# Minibinder design against a Bacteroidota acyl-CoA dehydrogenase

Target sequence (possibly one domain of the enzyme): MTRILDERGWLGADIIGGKGNATLFLVIQHADQATQERYLPMMREAVAKGNAEGSSLALLEDRVALGQGKRQIYGSQIGRDNDTGEYFILPLEDPDKVDERRGQVGLDPLAEYPGNWDLTWDPVKYKEQLPALEAKQRQQRK

Starting binder: MSEVEQSRYDFALEVTGSEKEAEEFLDAFADLFEIVDDDDSEATIMQKGNKYADENPEALAALKYLLEKLL

In silico complex, binder last:
């Protein structure tokens, strides 16, 4: 898989079809962090050329940022508290403006995404919770 | 078999190239088909697929296999 991407770059929908492009994205999204970081610039270029979906790129950007110990950009990544069963948005940069950033990449507003996970988006409450979420993330990194 | 189930099967057969692999593919994604709504945007479907693959190792294995057949 990685040899083909190294030789040919990101295979866009024009080469492998829309479902093939989605499949490629999901496989990279679930690869190790070194692989994700290696192919992130290639996916950015493919999106700029119209050969990949900006909304899919946003998910990869978020996963890479979180893996680097940074806050995610678009709020696409959801954790679950195993003690309470509650879902929560993993650490997010500038929560008050997240919907502006999501709109720029073709994602729906954040409040609309989590319905299947019974998650309520409240940016005021979220900002109060954020220090605890970051402490939890630091423990999980090792 | 319903028209929806037949359509999913026909897609899986086209992609995998065999009835056995099509059935394995459909089994791996059975629960995802239950949480995708008819009016979901492509972005929402991708977010649901992303989360599903996070939680279902068999689905991720099926995607890796599918990718090899497409390349």
């Amino acid at each position: 898989m990685t040899r083909i991407l190294d030789e040919r770059g990101w295979l866009g929908a024009d080469i492998i079809g829309g479902k093939g492009n989605a499949t490629l994205f999901l496989v990279i999204q679930h690869a190790d962090q070194a692989t994700q970081e290696r192919y992130l610039p290639m996916m950015r270029e493919a999106v700029a050329k119209g050969n990949a979906e900006g909304s899919s790129l946003a998910l990869l950007e978020d996963r890479v940022a979180l893996g680097q110990g940074k806050r995610q950009i678009y709020g696409s990544q959801i954790g679950r508290d195993n003690d309470t069963g509650e879902y929560f948005i993993l650490p997010l940069e500038d929560p008050d403006k997240v919907d502006e950033r999501r709109g720029q990449v073709g994602l729906d507003p954040l409040a609309e995404y989590p319905g299947n996970w019974d998650l309520t988006w409240d940016p005021v409450k979220y900002k109060e919770q954020l220090p605890a979420l970051e402490a939890k993330q630091r423990q999980q990194r090792k | 078999m319903s028209e929806v189930e037949q359509s999913r099967y026909d897609f899986a057969l086209e992609v995998t190239g065999s009835e056995k692999e099509a059935e394995e593919f459909l089994d791996a994604f059975a629960d995802l088909f239950e949480i995708v709504d008819d009016d979901d945007s492509e972005a929402t479907i991708m977010q649901k697929g992303n989360k599903y693959a996070d939680e279902n190792p068999e689905a991720l294995a099926a995607l890796k296999y599918l990718l090899e057949k497409l390349l």

All structures and binding effects here are computational predictions, not measurements.

## Helices 3 and 4 around target V27 and H30

Step 1 makes K64E in binder helix 4, and predicted binding is greatly improved. Both side chains rest against target V27, so that contact does not explain the benefit of reversing the charge. Elsewhere, binder S7 gains a hydrogen bond to target K19, and binder F11 and L70 reach target G20 and I16, respectively. This design becomes the reference, the best so far, on which new mutations are made and judged.

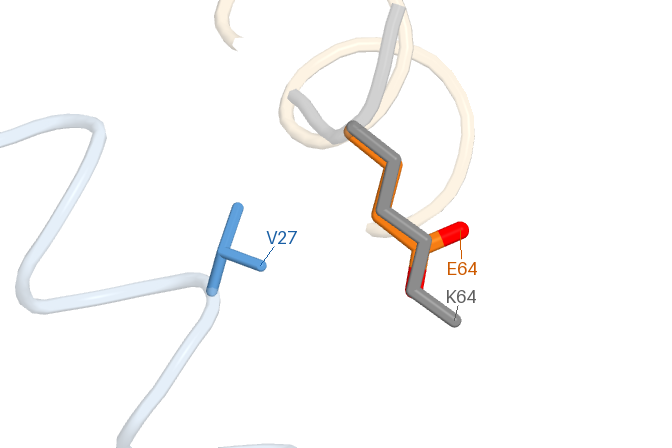
K64E beside target V27, with the old side chain gray, the new one orange and target residues blue. Here and below, any dashes link polar atoms that lie close in one sampled model; the description keeps to bonds found in a majority of the models.

Step 2 combines N50D and K51F in helix 3 with L70I in helix 4. Predicted binding is sharply reduced, and the variant cannot be placed reliably on the target. Phenylalanine cannot supply the hydrogen bond from binder K51 to the backbone of target I78, which may matter, but no mutation is isolated.

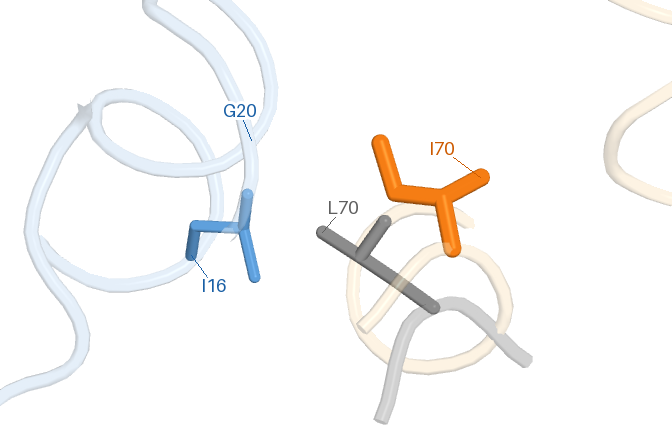
L70I near target I16 and G20, with the variant overlaid on the earlier pose.

Step 3 introduces M46V, Q47W and N50H in helix 3, plus E64I, and greatly reduces predicted binding. Binder V46 no longer reaches target L26, W47 turns from target L59, R102, L107 and Y113 toward N116 and W117, and H50 touches target Q29 and H30 without the former hydrogen bonds. The binder shifts, suggesting that the reshaped helix face fits its original site poorly.

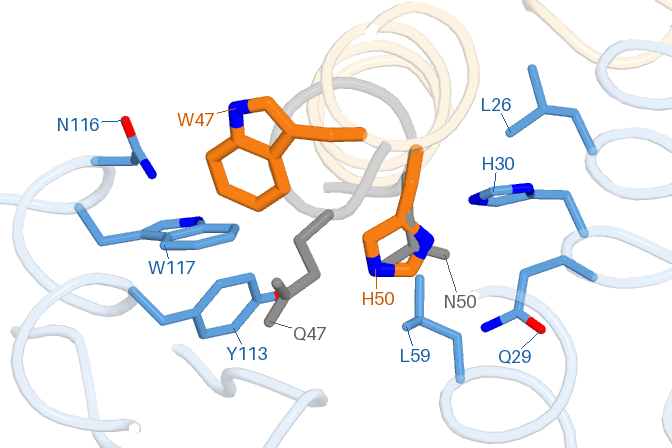
N50H and Q47W with target Q29, H30, L59, N116 and W117.

In step 4, N50I alone leaves predicted binding greatly reduced, with no dependable bound arrangement. Binder N50 hydrogen-bonds to target Q29 and lies against target L59. Isoleucine is similar in size but branched and nonpolar, so the site appears to need hydrogen bonding as well as packing.

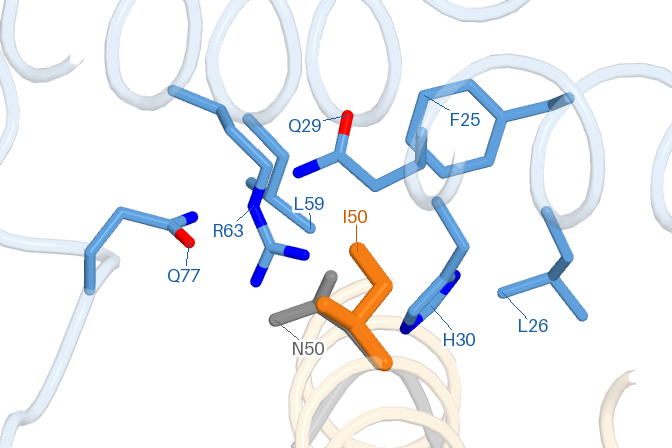
N50I among target Q29, H30, L59, R63 and Q77.

Step 5 joins I35M in helix 2 with N50D and A53L in helix 3, and predicted binding is improved. Binder D50 keeps the bond to target Q29, adds hydrogen bonds to target H30 and Q77, and forms a salt bridge with target R63. The larger L53 reaches target L26 as well as H30, while flexible M35 lies against target N116 and W117, where isoleucine only grazed N116. Any of these may help, and all three enter the reference. N50D by itself is therefore unlikely to explain step 2.

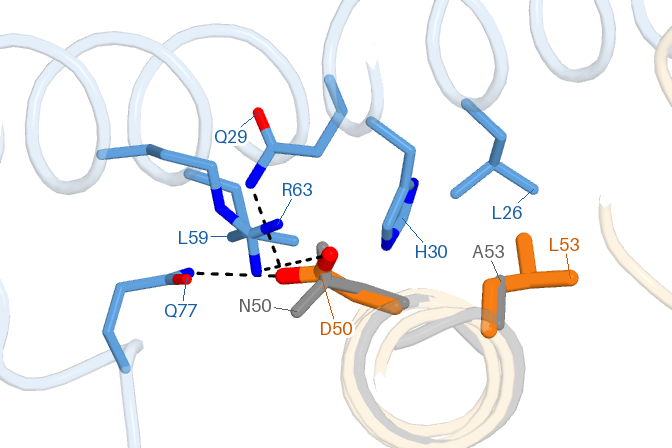
N50D and A53L with target L26, Q29, H30, R63 and Q77.

## Helix 1 at target K19 and the neighbouring helices

With E3K and F11L in helix 1 and Y52F in helix 3, step 6 reduces predicted binding. Binder position 3 makes no lasting target contact either way, and F52 only brushes target W117. Binder L11 still meets target K19, but binder S7 loses its bond to that lysine, and binder L70 leaves target I16 and G20.

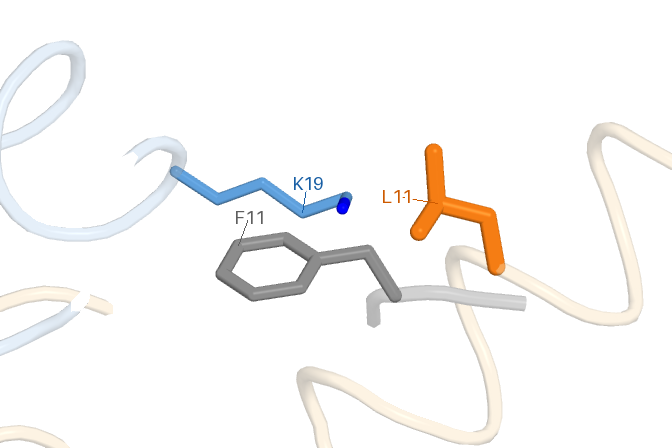
F11L beside target K19, with the old binder overlaid on the new pose.

Step 7 makes F11L on its own, and predicted binding is again reduced. Leucine stays against target K19, yet the hydrogen bonds from binder S7 to K19 and from the binder Q47 backbone to target Y113 disappear. The broader aromatic ring may help seat the binder so that these bonds can form.

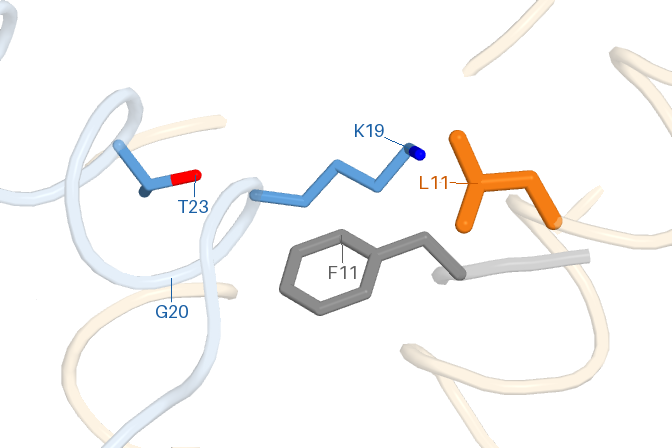
F11L with target K19, G20 and T23.

Step 8 brings together S7L, K51Q, L63H and, at the binder's C-terminus, L71I. Predicted binding is strongly reduced. Binder L7 cannot make serine's bond to target K19, Q51 gives up target I78 and Y87, and H63 in helix 4 keeps target V27 but loses T23 and L26. The whole binder moves, so these losses cannot be assigned to individual mutations.

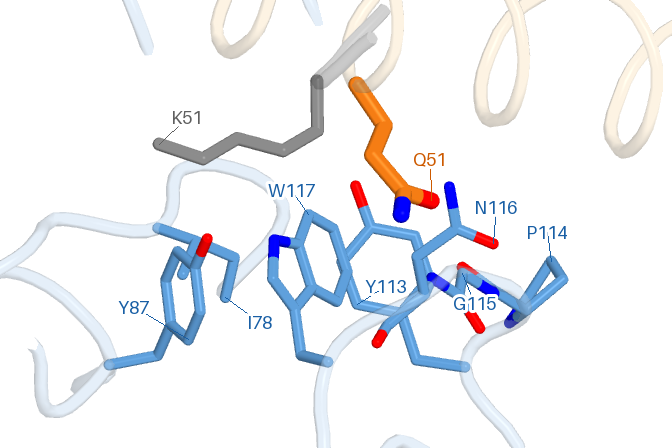
K51Q with target I78, Y87, G115, N116 and W117.

## The central face around target L26 and R63

After G49A in helix 3, step 9 leaves predicted binding essentially unchanged. The added methyl group touches target L26, where glycine had no lasting contact. There seems to be room for it but little benefit, and the reference keeps glycine.

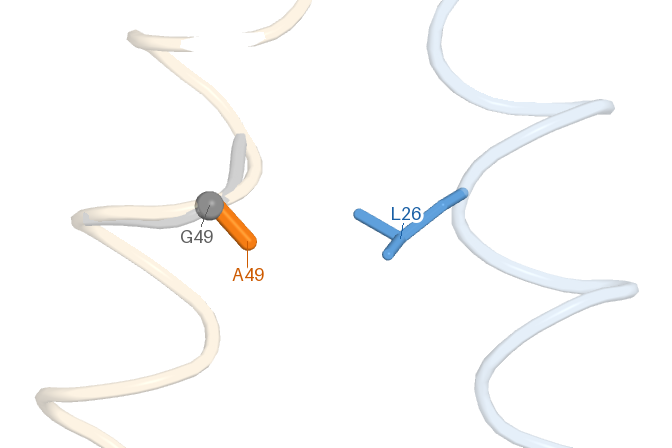
G49A beside target L26.

Step 10 makes A43V in helix 3 with L60V and L63E in helix 4, and predicted binding is greatly reduced. No reliable complex emerges. In the reference, binder A43 touches target L107, L60 touches target H30, and L63 covers target T23, L26 and V27. Placing a carboxylate on that largely nonpolar patch is a plausible cost, although either valine could contribute.

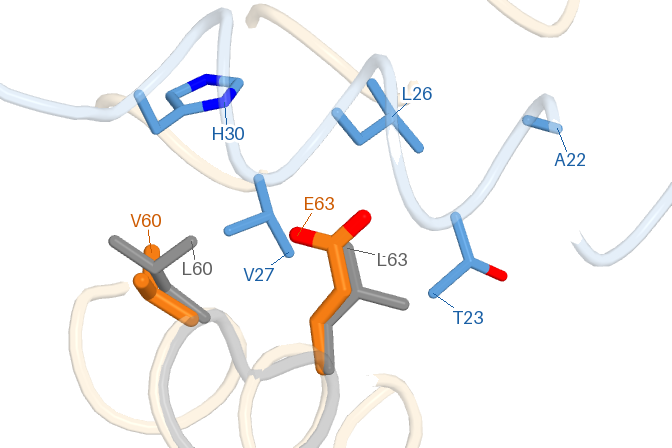
L63E and L60V near target T23, L26, V27 and H30, with the variant overlaid on the earlier pose.

In step 11, M35D, the loop mutation S41T, Q47V and D50T together reduce predicted binding sharply. Binder D35 loses target N116 and W117, T41 loses the bond to target D108, and V47 loses the bond to target R102. Neutral T50 retains only target H30 as the binder shifts. Losing the polar network around position 50 is a likely contributor.

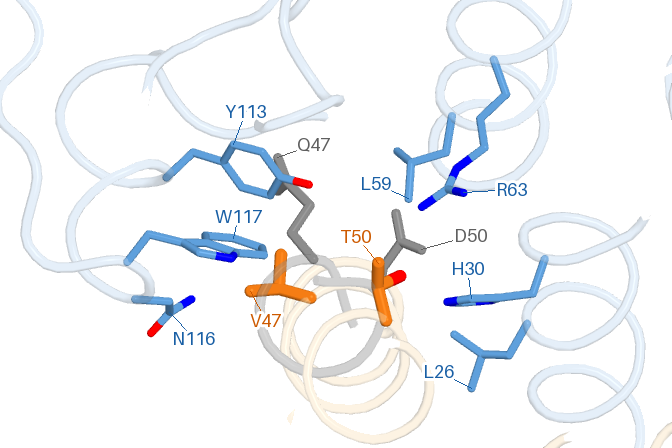
D50T and Q47V with target H30, L59, R63, Y113 and W117.

Step 12 carries F11Y, M46K, D54N and L63G. Predicted binding is greatly reduced, and the binder's placement is too uncertain to read new contacts. Chemically, M46K puts a charge where methionine covers target A22, F25 and L26, D54N neutralizes a salt-bridge partner of target R63, and L63G removes a packing side chain and may loosen helix 4. Their separate effects, and that of F11Y, are unknown.

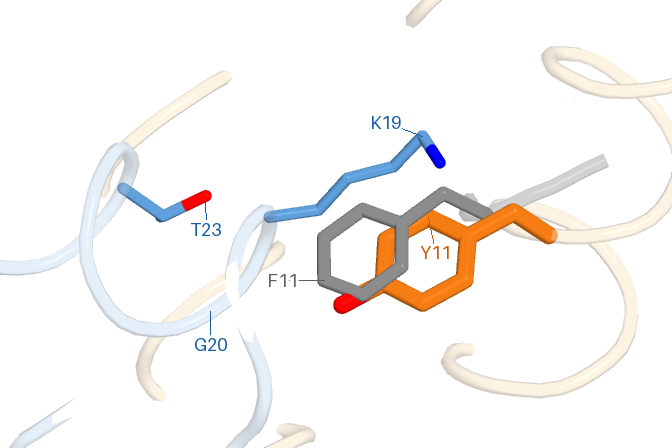
F11Y near target K19, G20 and T23, with the variant overlaid on the earlier pose.

D50Q, K51R and L66F, in step 13, strongly reduce predicted binding. Binder Q50 still hydrogen-bonds to target Q29 and Q77 but lacks the salt bridge. In the shifted complex, binder R51 leaves target I78, Y87 and W117, and F66 loses leucine's light touch on target T23. Longer side chains may fit poorly at 50 and 51 even when they remain polar.

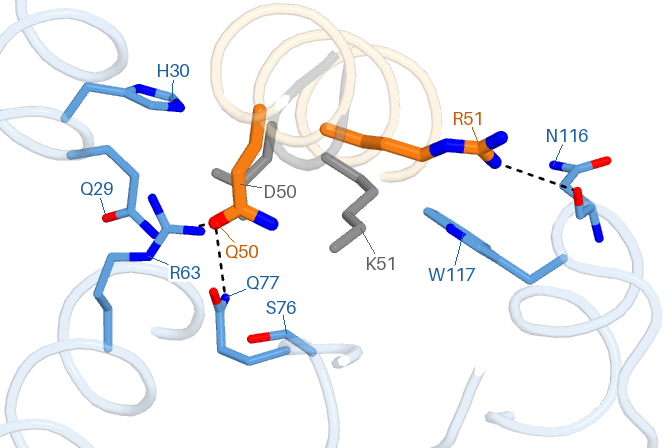
D50Q and K51R with target Q29, R63, Q77, N116 and W117.

Step 14 makes only L53Y, and predicted binding is reduced. Tyrosine keeps target H30 but loses target L26, and farther away binder S41 and A43 part from target D108 and L107. Leucine's compact aliphatic shape seems to span L26 and H30 better than a rigid ring.

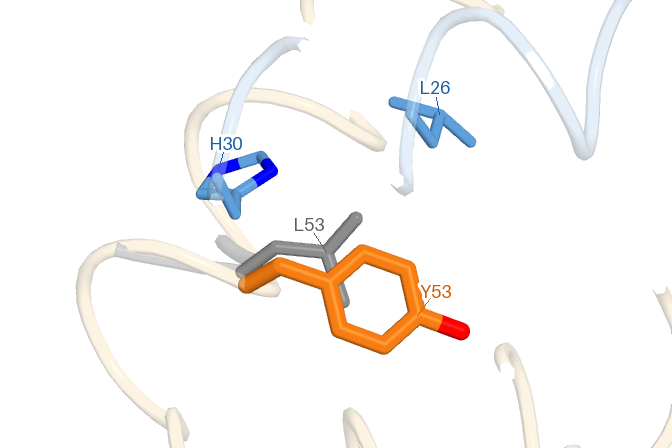
L53Y with target L26 and H30.

Step 15 combines R8Y, Q47L, L53M and L67E, leaving predicted binding greatly reduced. Binder L47 keeps target L59 and Y113 without glutamine's hydrogen bonds, and M53 loses target H30. Binder E67 leaves target T23 and L24 and bonds to H30, while binder Y8 settles on T23. A charge on the hydrophobic face of helix 4 may encourage the accompanying shift of the binder.

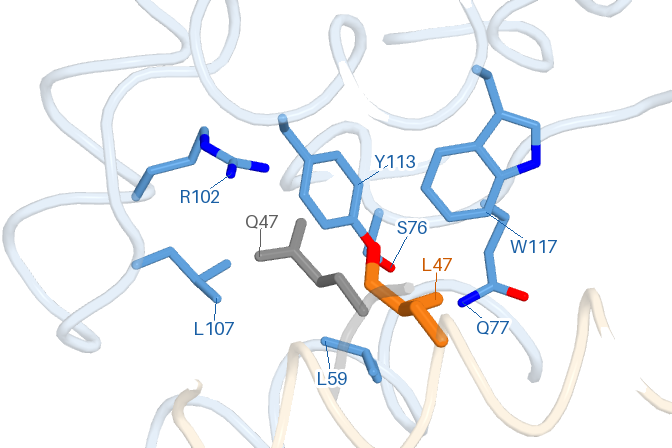
Q47L with target L59, R102, L107 and Y113.

Step 16 is the single reversion D50N, and predicted binding is sharply reduced. Asparagine has nearly the same shape and still bonds to target Q29. However, the salt bridge with target R63 becomes a hydrogen bond, and the side-chain bonds to target H30 and Q77 vanish. This isolated change suggests that the carboxylate itself matters in this reference.

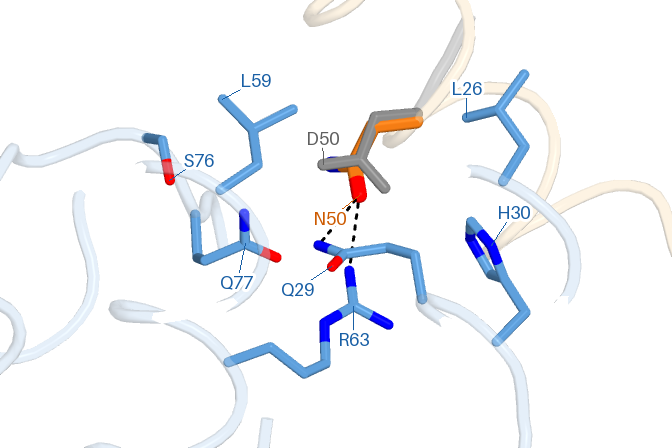
D50N among target Q29, H30, L59, R63 and Q77.

## The target loop from Y113 to W117

Step 17 introduces M35F, K51R, L60I and L71W, and predicted binding is greatly reduced. Binder F35 bonds to target N116 through its backbone but loses methionine's packing against N116 and W117. Binder R51 keeps the bond to target I78, I60 stays on target H30, and W71 extends onto target I16 and L24, while binder L63 and L70 lose target V27 and I16. With so much preserved, the contacts do not readily explain the size of the drop.

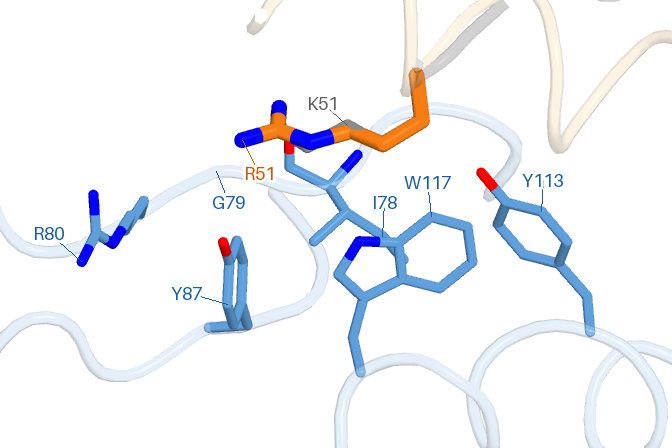
K51R with target I78, Y87 and W117.

Step 18 introduces R8F, L32F, Q47V and A61E, one in each helix, and predicted binding is improved. Binder V47 gives up glutamine's hydrogen bonds and sits against target L59, Y113 and P114, a surface suited to a small nonpolar side chain. Binder K48 also reaches target P114, and the M35 backbone bonds to target N116. Binder F8, F32 and E61 make no lasting target contact but might act through the fold. Q47V also appears in step 11, so it cannot be credited alone. All four mutations are carried forward.

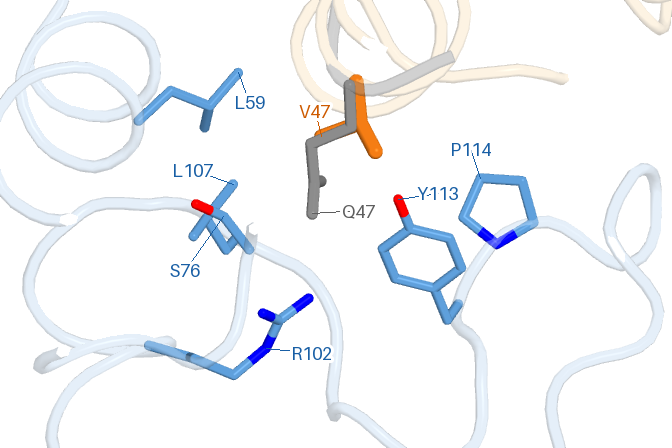
Q47V with target L59, R102, L107, Y113 and P114.

## The whole interface

The step 18 design is the best overall, with predicted binding greatly improved over the start. It carries R8F, L32F, I35M, Q47V, N50D, A53L, A61E and K64E.

Final binder: MSEVEQSFYDFALEVTGSEKEAEEFLDAFADFFEMVDDDDSEATIMVKGDKYLDENPEALEALEYLLEKLL

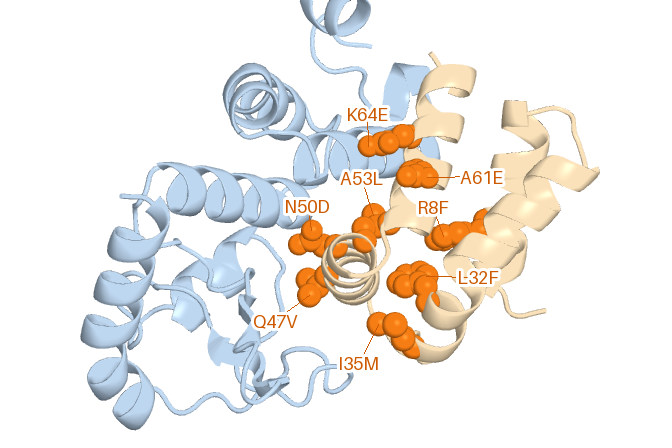
The final complex, with the target pale blue, the binder pale orange and side chains that differ from the start as orange spheres.

The predictions favor a charged centre on binder helix 3. Aspartate at 50 has the clearest support, pairing with target R63 and hydrogen-bonding to target Q29, H30 and Q77. Binder D54 shares R63 and H30, K51 bonds to the target I78 backbone beside Y87 and W117, and T44 bonds to target D108.

Around that centre, they favor well-fitted nonpolar side chains. Binder M46, L53, L63 and L67 cover the target helix from A22 to H30, and binder F11 lies over target K19 and G20. Binder M35 and V47 meet the target's Y113 to W117 loop, though both are supported only in combinations. At binder position 64, glutamate is strongly preferred to lysine for reasons the local contacts leave open.

Single mutations argue against isoleucine or asparagine at binder position 50, leucine at 11 and tyrosine at 53. With less certainty, the combined mutations argue against replacing binder K51 or putting charges at the packing positions 35, 46, 63 and 67.